# A minibinder against a DUF861 domain-containing protein

The target was a DUF861 domain-containing protein from Rhodobacterales.

Target sequence: MAARFFALDPHGPQGGIQPGSSIDIANVLSGTPNERSASFASLGARFDVGIFVSDAYEERIDDYPVFEVMVILDGHATAESDDGVVTALEPGRVYLLEPGWSGTWRQSEAVRKFTVVFQP

Starting binder: EVDEEKLKNKRLFANKEGKKYTVSFKLEGDKVKVKTFNEISEELLKENGFEKIEEEEGRYLVSLEEAQEIIDIIEKLAE

Co-folded model of the target and the binder:
């Protein structure tokens, strides 16, 4: 495949954003996520650059499997680590979630974010 | 040659023709619980002969060797 240099469209790739299910419904504490997502690029099975959109919801996360960089485009969320650290996620900011993290993800509104994930 | 450490908690992806496949693996005792997160990932596993756990959607309980087979399928799809 030819190498590319291109902008990530904040509204998704040409084929649009598809219904997704990266959220394990068994761990949803409240709300209905209605997740939609798409991939802009991948390298093998362990690296993906994509976009994620969901409605308000809350989720328990145990031992997250991947590195995930989040570029928040729209909406707000909080992540509360099991050790009590609370991180506020805001539009225009970038965050990293490391493998092994456990805590509670809370979205009181819809969120749109770019995601870069790596399975070590 | 199956590496149990790499099956402890893992998530793999493939992007083929704009469709995103996502499959996760979690070691549970001497077996691996495999989760699919959308219909196309579930169809991929069913087409390759894996049977889901009864009364659970997108959930499979497989041997270490079968988990490695699924990894190989996803990795080939992602090439």
């Amino acid at each position: 495949m030819a190498a590319r240099f291109f902008a990530l469209d904040p509204h998704g790739p040409q084929g649009g954003i598809q219904p997704g299910s990266s959220i394990d419904i068994a761990n949803v504490l409240s709300g209905t996520p209605n997740e939609r997502s798409a991939s802009f690029a991948s390298l093998g099975a362990r690296f993906d650059v994509g976009i994620f959109v969901s409605d308000a919801y809350e989720e328990r996360i145990d031992d997250y499997p991947v590195f995930e960089v989040m570029v928040i485009l729209d909406g707000h969320a909080t992540a509360e680590s099991d050790d009590g650290v609370v991180t506020a996620l805001e539009p225009g900011r970038v965050y990293l979630l490391e493998p092994g993290w456990s805590g509670t993800w809370r979205q009181s509104e819809a969120v749109r974010k770019f995601t870069v994930v790596f399975q070590p | 040659e199956v590496d149990e450490e790499k099956l402890k908690n893992k998530r793999l992806f493939a992007n083929k023709e704009g469709k995103k496949y996502t499959v996760s693996f979690k070691l549970e005792g001497d077996k691996v619980k495999v989760k699919t997160f959308n219909e196309i990932s579930e169809e991929l596993l069913k087409e390759n002969g894996f049977e889901k756990i009864e009364e659970e959607e997108g959930r499979y309980l497989v041997s270490l060797e079968e988990a490695q087979e699924i990894i190989d399928i996803i990795e080939k799809l992602a090439e």

All structures were computer models, and every effect on binding was predicted from them, not measured.

## The first two strands and their surroundings

Round 1 introduced N38G+E75F at binder positions that only grazed target Ser21 and Ala45, respectively. The pair was predicted to disfavor complex formation and was dropped. Phe75 settled against Ala45, but binder Phe37 left target Asp24, perhaps because the neighboring glycine loosened its loop.

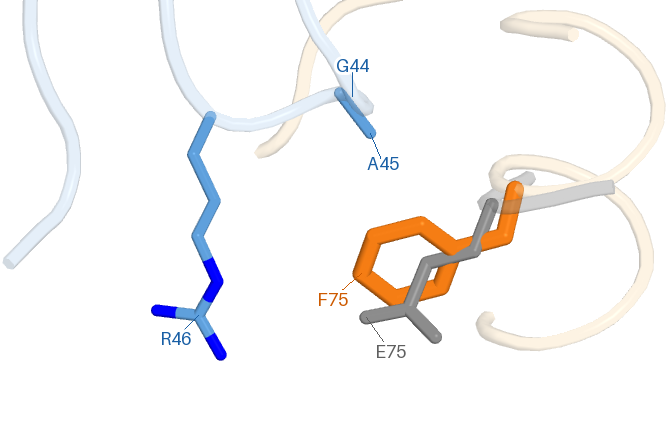
E75F near target Ala45 and Arg46, with the old side chain gray, the new one orange and target residues blue. Dashes in these pictures mark polar contacts in a single prediction; the discussion ignores those that don't recur across predictions.

In round 2, N9W+A78M replaced an asparagine hydrogen-bonded to target Asp63 and an alanine nestled against target Gly44 and Ala45. With the working design as the baseline, predicted affinity fell sharply. No reliable arrangement of the complex emerged; either bulkier side chain may have fitted poorly.

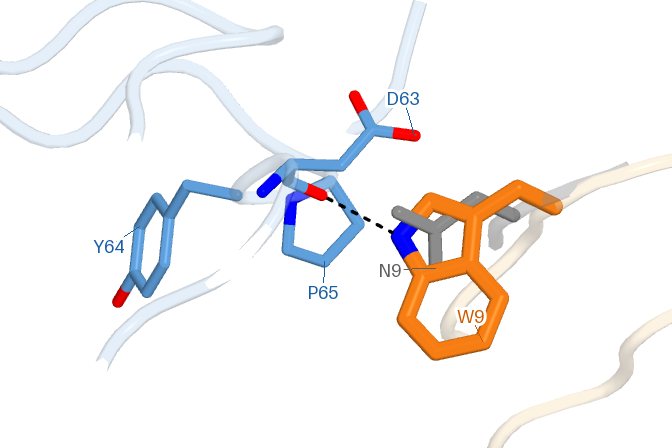
N9W near target Asp63, Tyr64 and Pro65.

Round 3 tried R11P+K20R. Binder Arg11 lay against target Pro65, its backbone hydrogen-bonded to Gln119, while binder Lys20 formed a salt bridge with target Asp48. Predicted binding suffered. The binder could not be placed with certainty, but proline, lacking an amide hydrogen, plausibly disturbed the first strand.

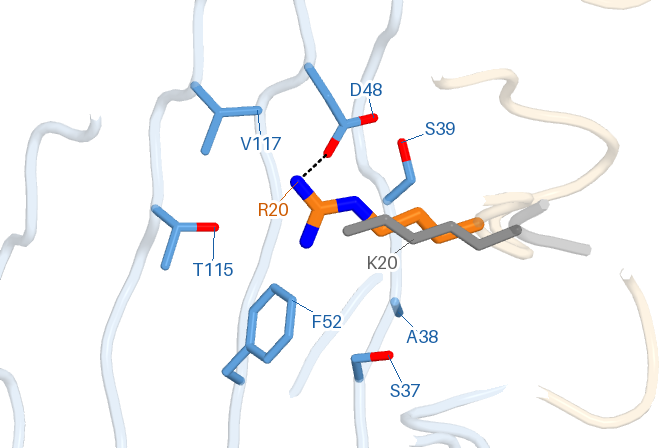
K20R near target Ser39, Asp48 and Thr115.

Round 4 altered the same residues with R11Q+K20V. The binder bearing them was predicted to perform like the working design, which was retained. Gln11 kept the backbone bond and touched target Val66; Val20 traded the salt bridge for contact with target Ser39. New hydrogen bonds from binder Lys26 and Lys35 to the target backbone may have compensated.

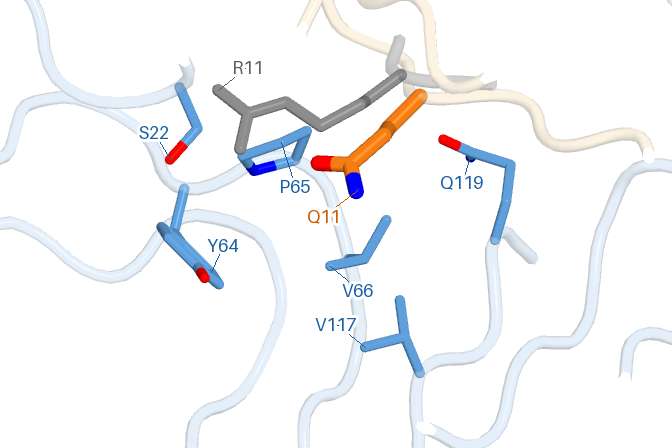
R11Q near target Pro65, Val66 and Gln119.

Round 5 applied K10I+K20R to the lysines facing target Gln119 and Asp48. After these substitutions the binder was predicted to bind tighter, and it became the working design. Ile10 stayed against Gln119, and its branched side chain may have steadied the strand. Arg20 kept the salt bridge, reached target Ser21, Ala38 and Ser39, and hydrogen-bonded to Thr115. Binder Leu12 also met target Arg46. Neither substitution could be credited alone.

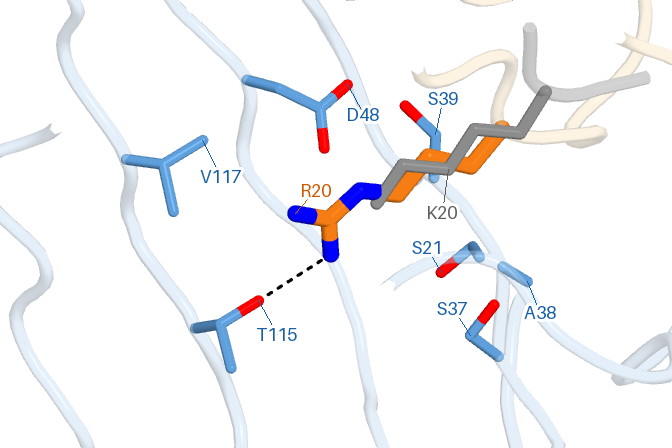
K20R near target Ser21, Ser39, Asp48 and Thr115.

In round 6, R11P+L12M changed the arginine bonded to target Gln119 and the leucine resting on target Ala45 and Arg46. The substitutions greatly reduced predicted affinity. Pro11 lost the backbone bond, Met12 lost Arg46, and binder Asn9 no longer bonded to target Asp63, again suggesting that proline ill suited this strand.

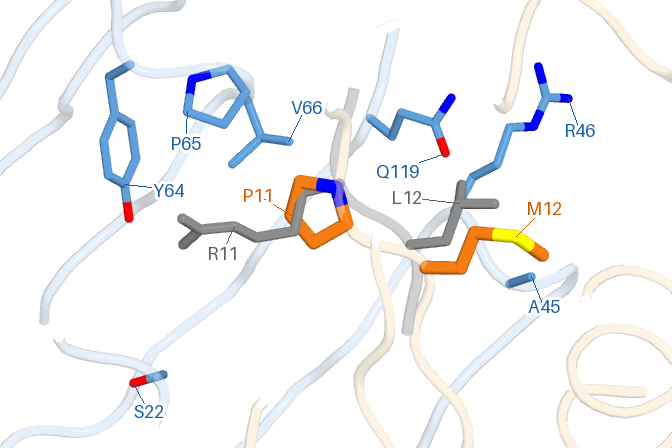
R11P+L12M near target Ala45, Arg46, Pro65 and Gln119.

## Around the target's serine loop

Round 7 made T22N+F37D. Both original residues hydrogen-bonded to target Ser21, and Phe37 covered the target loop from Ser21 to Asp24. In the model, the pair disfavored complex formation. Asn22 touched target Ser22, but Asp37 scarcely reached the loop, probably because it lacked the ring's broad surface and brought negative charge toward Asp24.

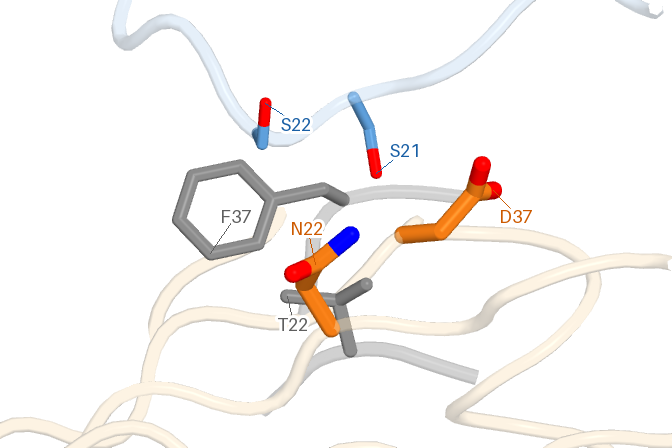
T22N+F37D near target Ser21 and Ser22, with the old binder overlaid on the new pose.

Round 8 tested K19Y+E75M, where Lys19 had only brushed target Gln18 and Ser39, and Glu75 target Ala45. Relative to the working design, computed affinity dropped steeply. Tyr19 and Met75 gained packing against Gln18 and Ala45, but binder Leu12, Thr22 and Asn38 lost contacts that may have mattered more.

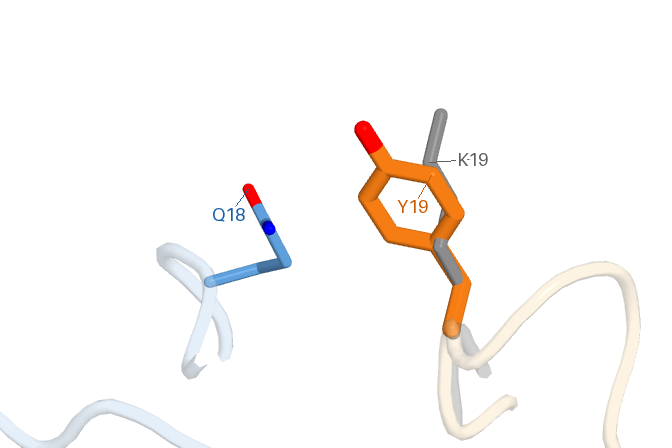
K19Y near target Gln18.

In round 9, R20N+N38D replaced the arginine paired with target Asp48 and an asparagine lying against target Gly20 and Ser21. Modelled binding suffered. Both new residues made only glancing contact, and binder Asn15 lost its hydrogen bonds to target Ser39. The shift toward negative charge probably suited this acidic surface poorly.

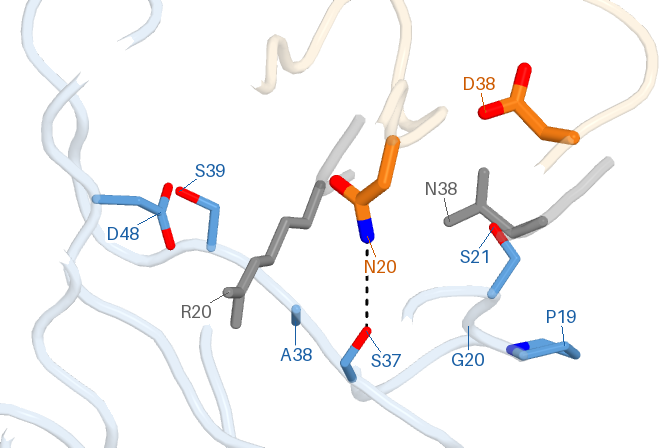
R20N+N38D near target Gly20, Ser21 and Asp48.

Round 10 applied R11K+R20K to the arginines contacting target Pro65 and Asp48. The binder bearing them was predicted to outperform the working design and took its place. Lys11 kept the earlier contacts and added a hydrogen bond to the backbone of target Ser22, while the restored Lys20 held the salt bridge. Binder Phe13 left target Val66 but gained packing along Ala45, Arg46 and Phe47. These gains may have outweighed the loss of Arg20's wider reach.

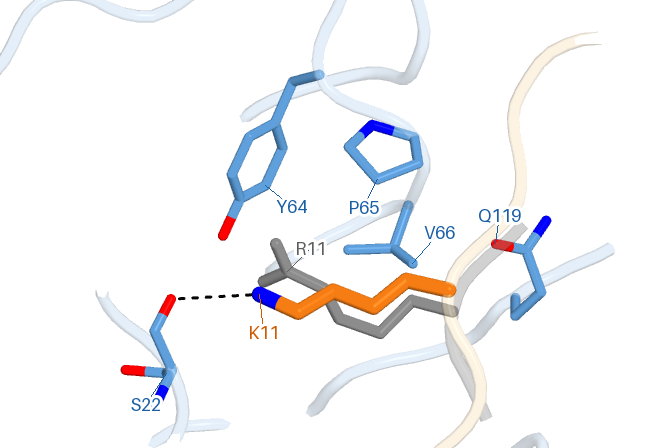
R11K near target Ser22, Pro65 and Gln119.

## Strand packing and salt bridges

Round 11 tried I10L+I74M on isoleucines that respectively lay against target Gln119 and skimmed target Ala45. Afterward the binder was expected to bind much more loosely. The new residues made similar contacts, but binder Leu12 and Phe13 lost packing against target Arg46, and binder Lys6 brought a like charge near it. Leucine, which favors strands less than isoleucine, may have let this segment shift.

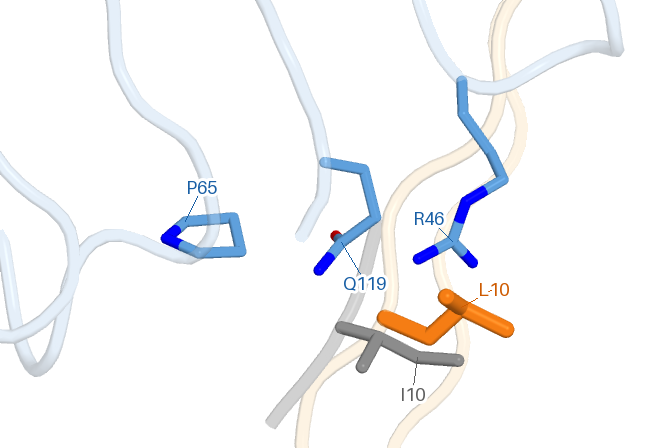
I10L near target Arg46, Pro65 and Gln119.

In round 12, I10L+K35V repeated the change beside target Gln119 and removed a lysine paired with target Asp24. The substitutions strongly reduced expected affinity. Val35 could form no salt bridge, and binder Phe13 lost packing against target Ala45 and Phe47. Leu10 was a suspect in both rounds but was never tested alone.

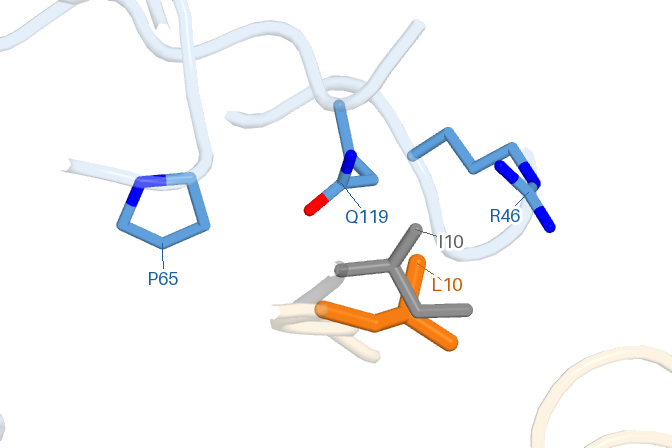
I10L beside target Arg46, Pro65 and Gln119.

Round 13 made K20G+I74G, removing the side chains that paired with target Asp48 and grazed Ala45. This was predicted to disfavor complex formation severely. The model gave no dependable placement; beyond the lost charge, glycine may have destabilized both a strand and a helix.

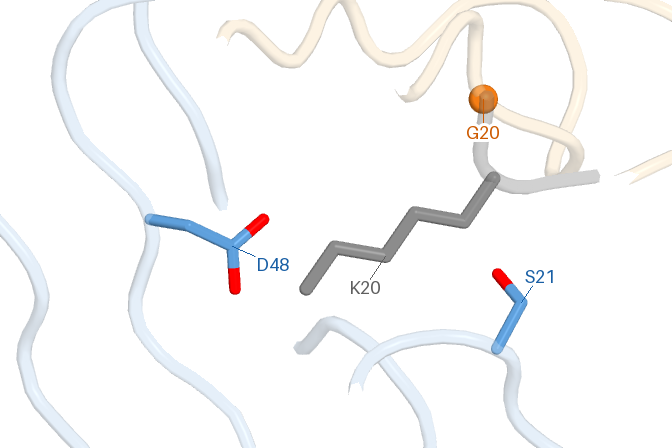
K20G near target Ser21 and Asp48.

In round 14, L12M+K20M replaced the leucine on target Ala45 and Arg46 and the lysine at target Asp48. Against the working design, predicted affinity was far lower. The binding geometry was uncertain, though methionine could not have kept the salt bridge and may have packed less snugly than leucine.

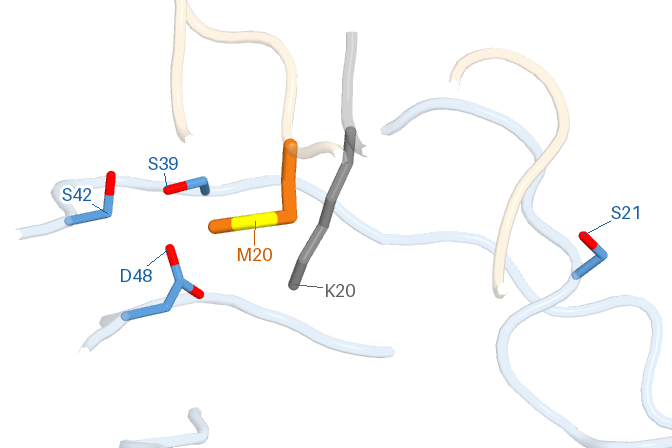
K20M near target Ser39 and Asp48.

## The third helix and the interface edges

Round 15 tested F37R+E75N. Binder Phe37 covered the target's serine loop, and Glu75 by now formed a salt bridge with target Arg46. Predicted binding suffered badly. Arg37 touched target Ser21 and Ile25, Asn75 lost the bridge, and binder Glu56 came near target Asp24. Poorer packing and charge matching probably both contributed.

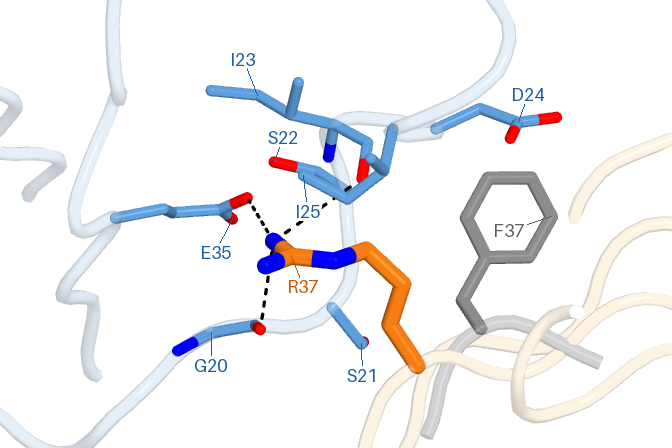
F37R near target Ser21, Asp24 and Ile25.

In round 16, N15P+I71L changed an asparagine hydrogen-bonded to target Asp48 and an isoleucine that scarcely reached Arg46. This binder was predicted to fall far short of the working design. Pro15 merely brushed target Ser42, and Leu71 made no consistent contact. Proline removed the hydrogen bond and may also have distorted the strand.

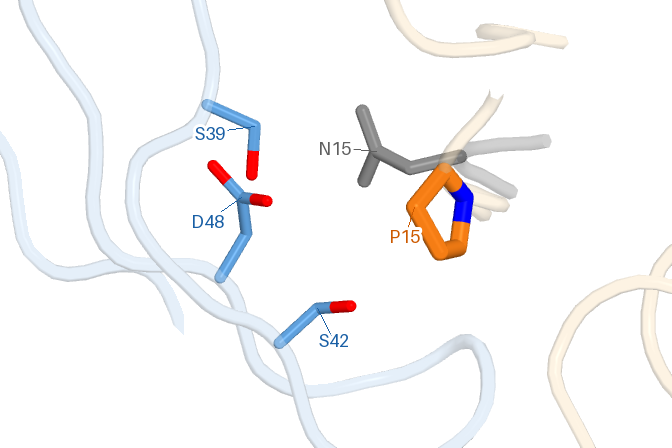
N15P near target Ser39, Ser42 and Asp48.

Round 17 applied E75D+A78D to the glutamate paired with target Arg46 and the alanine against Gly44 and Ala45. After these changes the binder was predicted to bind far more loosely. Asp75 kept the bridge, and Asp78 hydrogen-bonded to the Gly44 backbone but left Ala45. The contacts hardly explained so large a loss; stripping water from Asp78 may have been costly.

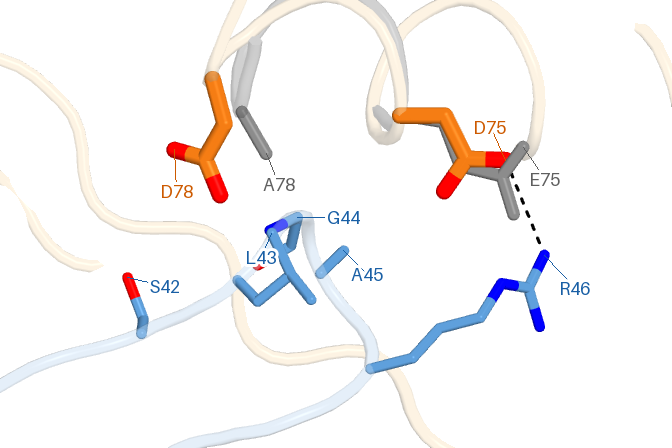
E75D+A78D near target Gly44, Ala45 and Arg46.

In round 18, N9K+E75M replaced the partners of target Asp63 and Arg46. The substitutions sharply reduced computed affinity. No trustworthy complex was obtained, but lysine's complementary charge may have been a poor exchange for asparagine's short-range hydrogen bonds, and methionine could not form a salt bridge.

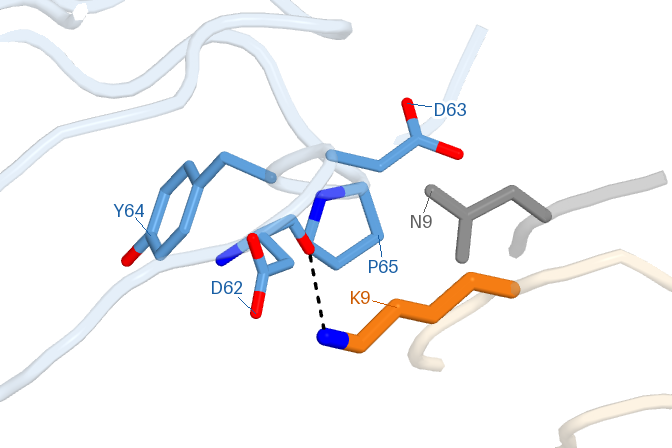
N9K near target Asp62, Asp63 and Pro65.

Round 19 made N9L+K35R at the residues bonded to target Asp63 and Asp24. The pair was expected to disfavor complex formation heavily, and the binder's placement was unresolved. Since arginine preserved the charge, the likelier cause was leucine, whose side chain cannot hydrogen-bond.

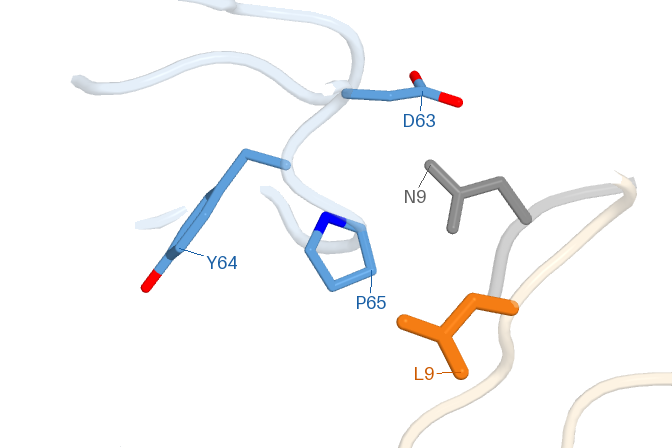
N9L near target Asp63, Tyr64 and Pro65.

## The interface as a whole

The best design came from round 10. It differed from the start by K10I+R11K and was predicted to bind far better.

Final binder: EVDEEKLKNIKLFANKEGKKYTVSFKLEGDKVKVKTFNEISEELLKENGFEKIEEEEGRYLVSLEEAQEIIDIIEKLAE

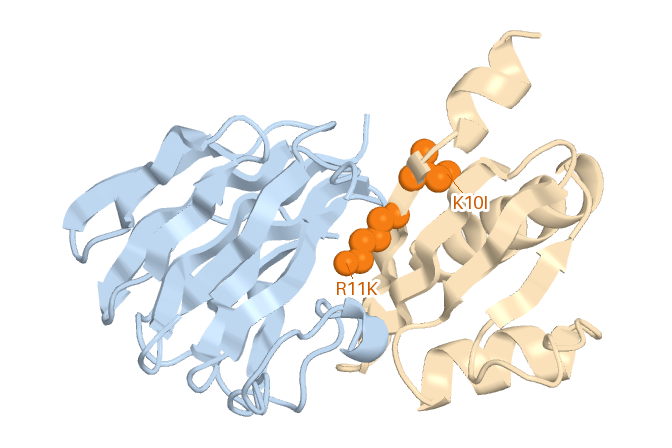
The final complex, with the target pale blue, the binder pale orange and the side chains changed by K10I+R11K as orange spheres.

The predictions favored an intact first strand in the binder: Asn9 bonding to target Asp63, branched Ile10 against Gln119, Lys11 reaching Ser22, Leu12 and Phe13 covering the stretch around Ala45, and Asn15 bonding to Asp48. Around it they favored complementary charges, with binder Lys20 at target Asp48, binder Lys35 and Arg59 at target Asp24, and binder Glu75 at target Arg46. An aromatic ring at binder position 37 and a small nonpolar residue at 78 completed the preferred surface.

Because substitutions came in pairs, individual roles remained inferences, and the Lys20 salt bridge was once lost without net predicted cost. Overall, the predictions disfavored designs with proline in the first strand, glycine at the interface, replacements for Asn9, or new acidic residues facing the target's loops. Extra hydrophobic bulk on the third helix never accompanied a predicted gain.